The starting design is a nanobody (VHH) modelled against a cartilage matrix protein-like sequence from oysters (Ostreidae), possibly one domain of the full protein. All structures and outcomes here are computed, and none comes from a binding experiment.

Target: MMTWRPVFGLLVCVCHLAVSHGNDIQNKQCSHPMDIVFVLDGSESVTHQNFNKVKKFTTDIVDQFNIGFKDVRIGVIEFSTFIGTVIELGQVNNPSLLNFLISNISMSNVGTGTHKALKRMRDMFRERGRPEVPYIAVVITDGLSVSPYLTKEEARRVHQAGVVVFAVGIEGDKTFQTELEYISSSKDQALRVSDFDALPVNLSLSICSIAAPSSTPSTTVLTSSIIPDRIEN

Starting nanobody: EVQLLESGGGLVQPGGSLRLSCAASGRTGNIVLMAWFRQAPGKERELVSEILINGPTKYADSVKGRFTISRDNSKNTLYLQMNSLKPEDTAVYYCNANSWDGNEFSGYWGQGTLVTVSS

The two are predicted to dock like this:
């Protein structure tokens, strides 16, 4: 379903340069056009120490992509009981400014309204998403939502809208894994953060591959979730 | 709203130096990034250098090691020290500022100052 031109070899080189820490204005990075929304849990249970790790994890992932209005566009939602800070998808196309703004997001520090955050993210893709690029969400959370039923239902609506969802758990509790699996598009996309150093690169490679040309012309056409049906409002 | 006024452009020989200034006035308290861009005749405007409010800087590869961006917060003034100038540095240089108030993002541009590097 994806019609992006293949950039084989370039994909490996672009993603491979993630460890350069952005020494130049433009490093070789993943540059396949896509829209990515980060959904950051700023609830009380996360703690300020872990929320700082969440922000660093987010900026480390952003550094793997060529940010620009023709390339990778980023949106960010911080939430707790309600929606907090929002950086609209495509609003900031300067990578240095984007990472500065992300690093300065305040933690709202109350409950865990995950279903509201999922809906706000789905609305962001509907209102601001480019129709011909993949939609990816990275949901980073450490706790049970206040309404698991509403979280599951809203996650289902996000999936039906064609958004590929990676769910990242800050802690390894078994209960957290169940909700991560509700939120993610597949069990393989429900991830636990046991190694903050390696996971940003690995997750970035997985995200970049979603925008790469399909290599499955005859085997996965019926079951592919890479290209959503068109989102109808 | 923010007003930006560049100065310091002029004619200089190759290998020479110039210092550009950009005075910011108006509602400058929400500026989070300032930058220098340049546009040579017949070319698109390109980033030269930028500085975040908290200090980090970036440079285009073509000017790295020759140009230095800095700012004086007490005067709301951005500077570009240009050393070892080359003919390919000839352009109109523009000051740019970006403001963020937590809700609204705004960009502002100056009128430009011409730099000519010619023997």
């Amino acid at each position: 379903m994806m019609t992006w031109r293949p950039v084989f070899g370039l994909l490996v080189c672009v993603c491979h340069l993630a460890v350069s820490h952005g020494n130049d204005i433009q490093n070789k990075q993943c540059s396949h056009p896509m829209d990515i929304v980060f959904v950051l849990d700023g609830s009380e249970s996360v703690t300020h120490q872990n929320f700082n790790k969440v922000k660093k994890f987010t900026t480390d992932i952003v550094d793997q992509f060529n940010i620009g209005f023709k390339d990778v566009r980023i949106g960010v939602i911080e939430f707790s009981t309600f929606i907090g800070t929002v950086i609209e998808l495509g609003q900031v196309n300067n990578p240095s400014l984007l990472n500065f703004l992300i690093s300065n997001i305040s933690m709202s520090n109350v409950g865990t309204g995950t279903h509201k955050a999922l809906k706000r993210m789905r609305d962001m893709f509907r209102e601001r998403g480019r129709p011909e690029v993949p939609y990816i969400a990275v949901v980073i959370t450490d706790g049970l939502s206040v309404s698991p039923y509403l979280t599951k239902e809203e996650a289902r609506r996000v999936h039906q809208a064609g958004v590929v969802v990676f769910a990242v758990g800050i802690e390894g509790d078994k209960t957290f894994q169940t909700e991560l699996e509700y939120i993610s598009s597949s069990k393989d996309q429900a991830l636990r953060v046991s190694d903050f150093d390696a996971l940003p690169v690995n997750l970035s490679l997985s995200i970049c591959s979603i925008a790469a040309p399909s290599s499955t012309p005859s085997t996965t056409v019926l079951t592919s979730s890479i290209i959503p049906d068109r989102i109808e409002n | 709203e923010v007003q930006l006024l560049e100065s310091g452009g002029g004619l200089v020989q190759p290998g020479g130096s110039l210092r550009l200034s950009c005075a910011a006035s108006g509602r400058t308290g929400n500026i989070v990034l300032m930058a220098w861009f340049r546009q040579a005749p017949g070319k698109e405007r390109e980033l030269v250098s930028e500085i975040l409010i908290n200090g980090p800087t970036k440079y285009a590869d073509s000017v790295k090691g020759r140009f230095t961006i800095s700012r004086d917060n007490s005067k709301n003034t951005l500077y570009l020290q240009m050393n070892s100038l080359k003919p390919e540095d000839t352009a109109v240089y523009y000051c740019n500022a970006n403001s963020w108030d937590g809700n609204e993002f705004s960009g502002y541009w100056g009128q430009g100052t011409l730099v000519t590097v010619s023997s």

Numbering runs sequentially along each chain, with no antibody scheme. The nanobody sits on a target patch made of a loop (Q91, V92, N93, N94) and neighboring helical residues (S96, L97, F100, L101). In CDR1, V32 and L33 cover target L97, and V32 also reaches F100. In CDR2, L52, I53 and N54 gather around target F100, while E50 hydrogen-bonds to target N94 and S96. From CDR3, N98 meets target L97, W100 meets L101, and F105 lies against Q91 and L97. This design is the current lead until a mutant improves on it.

## Mutant 1: N98W

N98W is disfavored by the calculation. The CDR3 asparagine rests against target L97, but with tryptophan the nanobody has no reliable placement. The large ring may be hard to fit in these surroundings, though there are no new contacts to check that against.

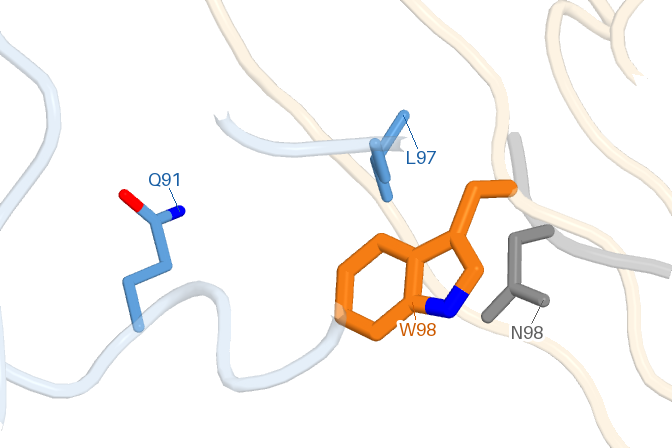
N98W near target Q91 and L97, with the old side chain gray, the new one orange and target residues blue. Each close-up shows one of several predicted models, with close polar atoms joined by dashes; only those that persist from model to model count as bonds in the text.

## Mutant 2: E50S

The calculation disfavors E50S in CDR2. Glutamate hydrogen-bonds to target N94 and S96, whereas the mutant gives no dependable pose. Serine is probably too short to reach those partners, and it also lacks the charge.

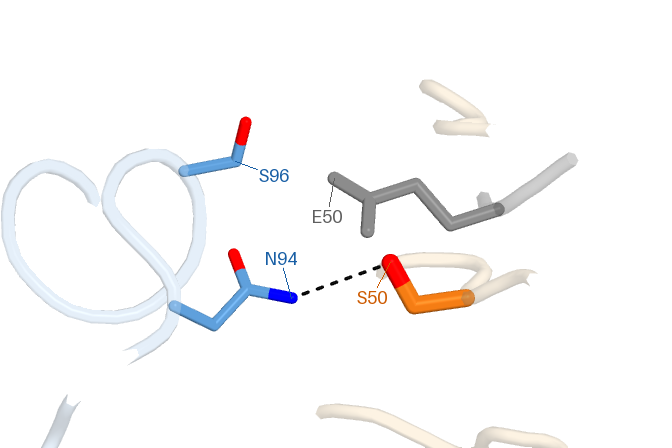
E50S beside target N94 and S96.

## Mutant 3: L52P

L52P comes out disfavored. The CDR2 leucine lies against target S96 and F100, and with proline the model cannot settle on a complex. Proline offers less nonpolar reach and restricts the backbone, either of which could upset this loop.

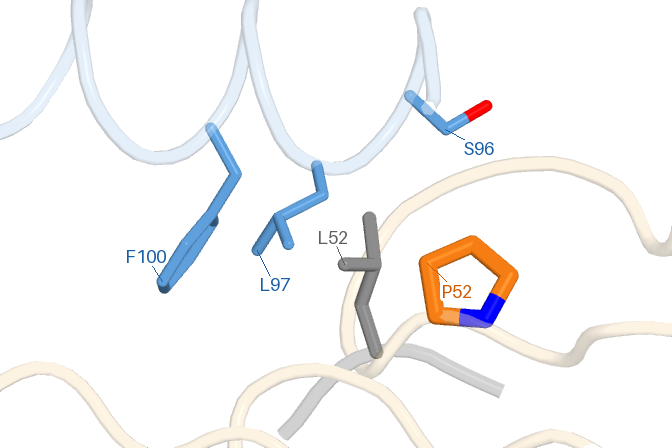
L52P with target S96, L97 and F100.

## Mutant 4: K58P

K58P, in CDR2, is strongly disfavored by the calculation. Lysine only grazes target S96, yet the mutant cannot be placed with confidence. So light a contact hardly explains the loss, and proline may be disturbing the nanobody's own backbone.

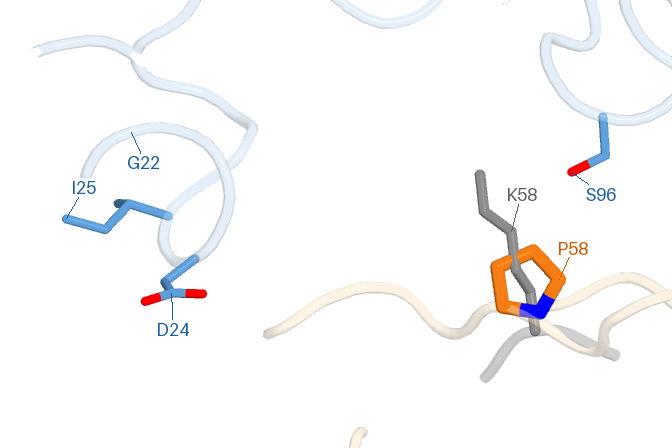
K58P with target G22, D24, I25 and S96.

## Mutant 5: K58Y

K58Y is also disfavored, though less severely. The faint contact with target S96 again gives way to an uncertain pose. Backbone restriction cannot explain both results, so lysine's charge or flexibility may matter. The starting design remains the current lead.

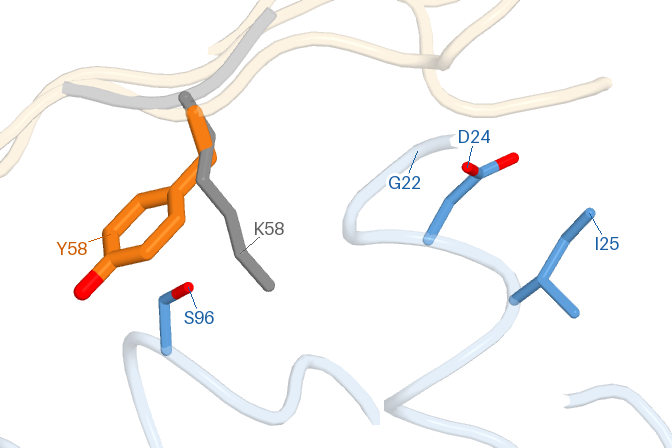
K58Y with target G22, D24, I25 and S96.

## Mutant 6: V32L, I53V and F105Y

Together, V32L, I53V and F105Y are favored by the calculation, and this mutant becomes the current lead. In CDR1, L32 keeps target L97 and F100, and in CDR2, V53 stays on F100. In CDR3, Y105 lies against target V92 and L97, where phenylalanine met Q91 and L97. The pose shifts, and binder L33 gains target N94.

These conservative mutations plausibly refine the fit to a largely nonpolar patch, but none can be credited alone.

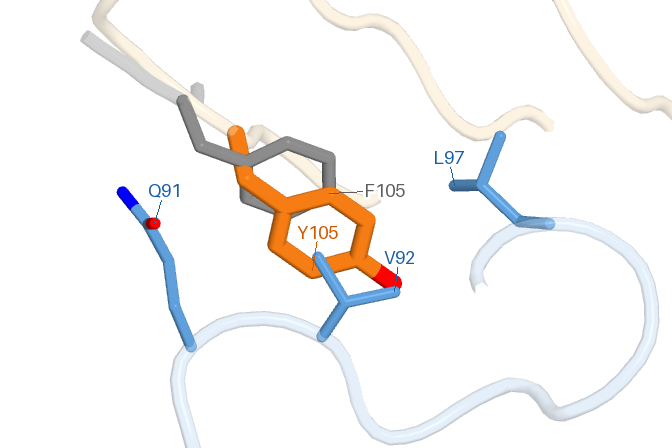
F105Y with target Q91, V92 and L97.

## Mutant 7: G107E

The calculation favors G107E, so it is carried forward. Neither glycine nor glutamate at this CDR3 position holds a steady contact with the target, although binder W100 now reaches target I87. The effect looks indirect, perhaps because replacing a flexible glycine changes the shapes the loop prefers.

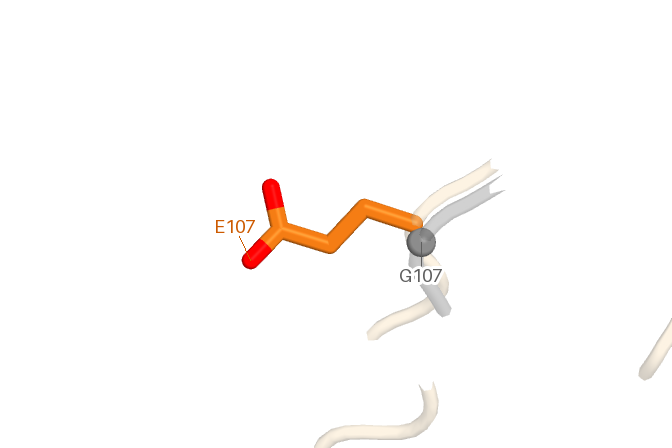
G107E, with no target residue close enough to draw.

## Mutant 8: L32Q, V53Y and Y59W

The combination of L32Q, V53Y and Y59W is heavily disfavored. Binder L32 sits against target L97 and F100, but Q32 only skims them. In CDR2, Y53 loses valine's contact with target F100, and W59 brushes target N23 where tyrosine had no steady partner. The pose also moves. Loosening the nonpolar cover over the helix is a likely cause, though the individual effects cannot be separated.

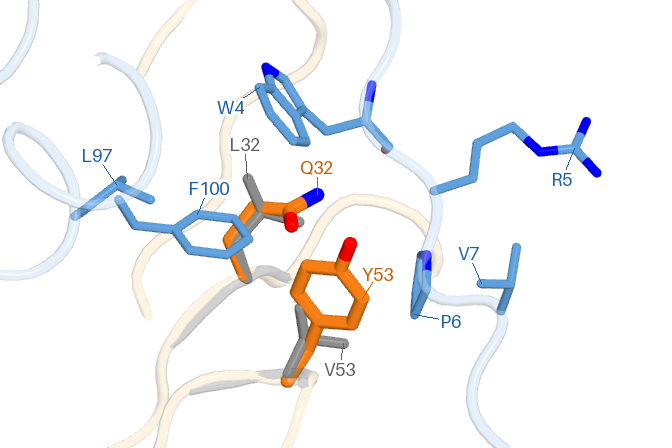
L32Q and V53Y, with the old binder laid onto the new pose, and target W4, R5, P6, V7, L97 and F100.

## Mutant 9: Y105D

With Y105D, the design is strongly disfavored. In the current lead, this tyrosine spans target Q91, V92 and L97, all of which aspartate scarcely reaches. A short, charged side chain is presumably a poor substitute for a broad ring next to valine and leucine.

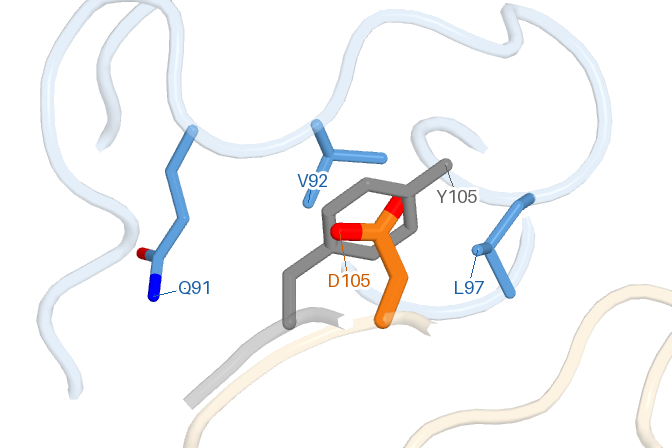
Y105D with target Q91, V92 and L97.

## Mutant 10: L32Y

L32Y is disfavored by the calculation. Leucine touches both target L97 and F100, while tyrosine keeps only F100. This suggests that L97 is the more useful partner here, and that a branched aliphatic side chain fits against it better than a long, flat one.

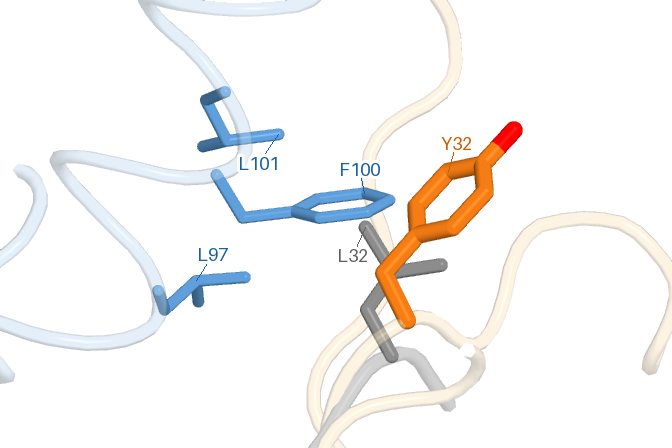
L32Y with target L97, F100 and L101.

## Mutant 11: E50Q

The calculation disfavors E50Q. Glutamine still hydrogen-bonds to target N94 and S96, so the contacts alone do not explain the result. Since serine also loses ground, a reasonable inference is that the charged carboxylate accepts these hydrogen bonds better than a neutral group does.

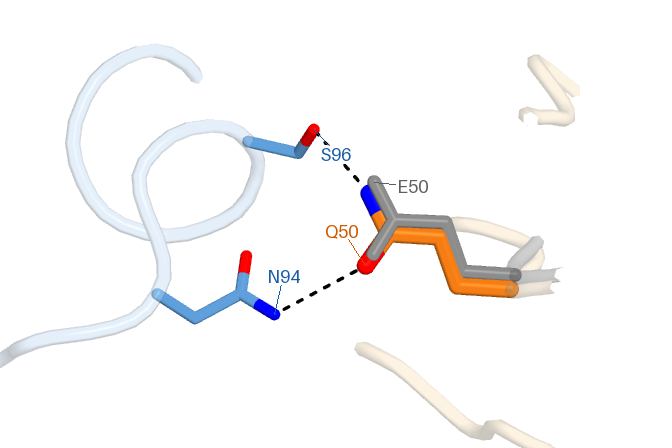
E50Q beside target N94 and S96.

## Mutant 12: N98W

Made on the current lead, N98W is favored and is kept. Asparagine meets only target L97, whereas tryptophan stretches across V92, N93, N94 and L97, bridging loop and helix. Its neighbors adjust: binder Y105 gains target L101, L32 leaves target F100, and W100 leaves target I87 and Q91.

The same mutation is disfavored in the starting design. The intervening V32L, I53V, F105Y and G107E may produce a pose that accommodates the ring, although which of them matters is unresolved.

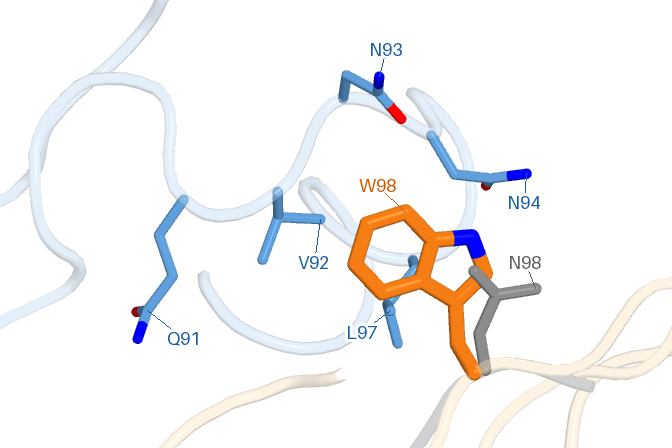
N98W with target Q91, V92, N93, N94 and L97.

## Mutant 13: N54Y

N54Y, in CDR2, is disfavored. Tyrosine contacts target F100 just as asparagine does, but binder V53 loses its own contact with that ring. The extra bulk seems to displace a neighbor without finding a new partner.

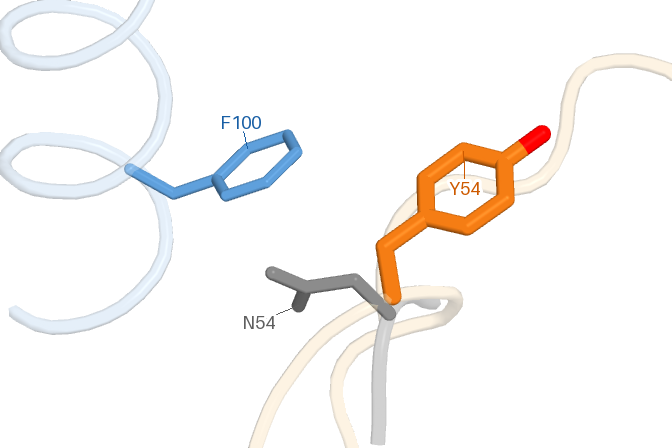
N54Y beside target F100.

## Mutant 14: L52M

The calculation disfavors L52M. In the current lead, leucine rests on target F100, while methionine reaches S96 and L97 as well. However, the pose shifts and binder V53 comes away from F100. Wider contact at one position apparently fails to repay the disturbance around it.

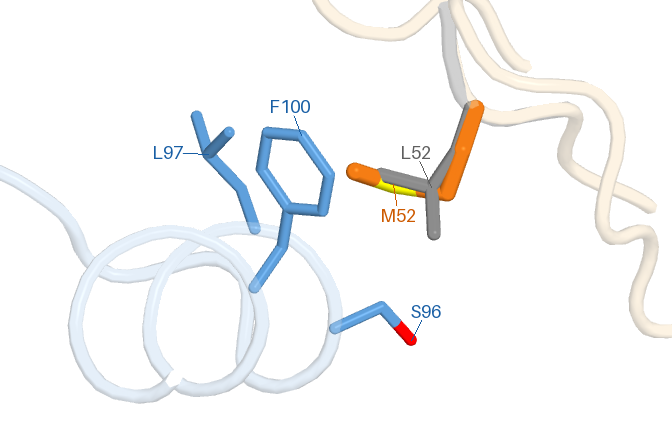
L52M, with the old binder laid onto the new pose, and target S96, L97 and F100.

## Mutant 15: P56G, W98Q and W100I

Combining P56G, W98Q and W100I gives a strongly disfavored design. Binder Q98 keeps target L97 but gives up V92, N93 and N94. I100 gains target L101, where W100 by now has no steady partner, but binder Y105 loses L101 and the pose shifts. Position 56 in CDR2 has no lasting contact either way.

Uncovering the target loop is a plausible cause, but added flexibility from glycine or the change at position 100 could contribute.

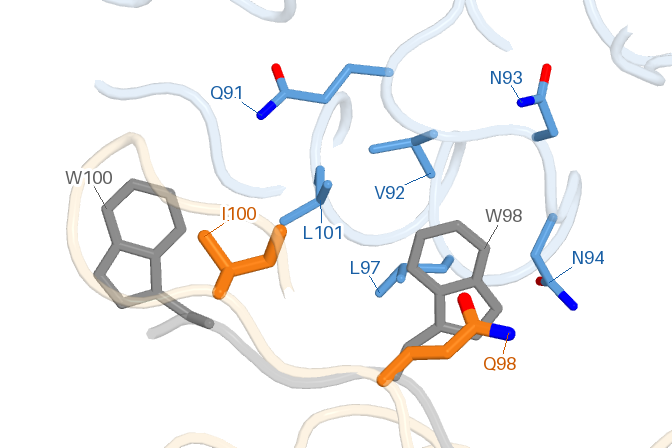
W98Q and W100I with target Q91, V92, N93, N94, L97 and L101.

## Mutant 16: Y105R

Y105R is disfavored by a wide margin. Arginine keeps target Q91 and V92 and adds a hydrogen bond to the Q91 backbone, but drops tyrosine's contact with L101. Binder W98 also loses target N94. New contacts from binder L52 to S96, and from W100 to Q91 and L101, do not make up the difference. Together with Y105D, this suggests that the site prefers an aromatic ring to either charge.

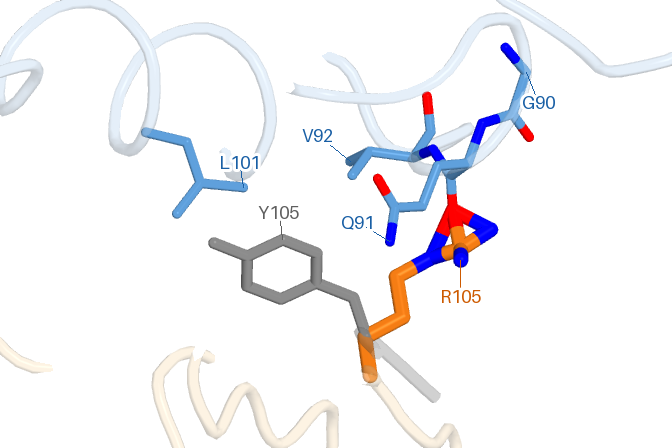
Y105R with target G90, Q91, V92 and L101.

## The resulting design and what the target wants

The best design is mutant 12, which carries V32L, I53V, N98W, F105Y and G107E. The calculation strongly favors it over the start and predicts its interface with confidence.

Final nanobody: EVQLLESGGGLVQPGGSLRLSCAASGRTGNILLMAWFRQAPGKERELVSEILVNGPTKYADSVKGRFTISRDNSKNTLYLQMNSLKPEDTAVYYCNAWSWDGNEYSEYWGQGTLVTVSS

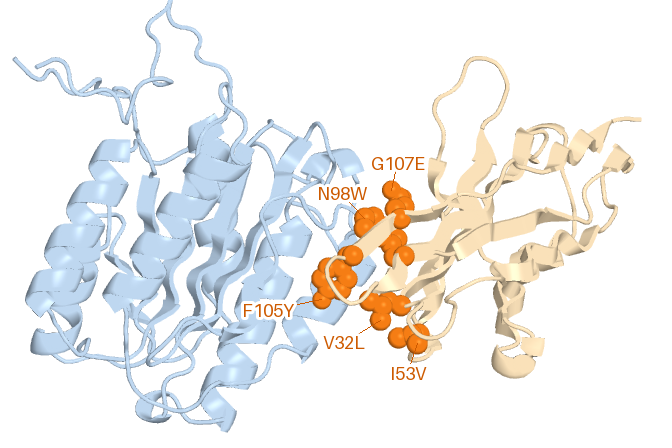
The whole final complex, with the target pale blue, the binder pale orange and side chains that differ from the start as orange spheres.

The predictions favor a binder that covers target L97 and F100 with modestly sized side chains: L32 and L33 on L97, and L52, V53 and N54 around F100. In CDR3 they favor aromatic rings, with W98 spanning target V92, N93, N94 and L97, and Y105 covering Q91, V92 and L101. The benefit of W98 depends on the surrounding sequence. Glutamate is preferred at binder position 50 for hydrogen bonding to target N94 and S96. Binder K58 and E107 are also preferred over the alternatives tried, despite little or no direct contact.

The predictions argue against proline at binder positions 52 and 58, a charged residue at 105, and a neutral replacement for E50. They also discourage tyrosine at 32 or 54 and methionine at 52, each of which costs an existing contact with the target helix.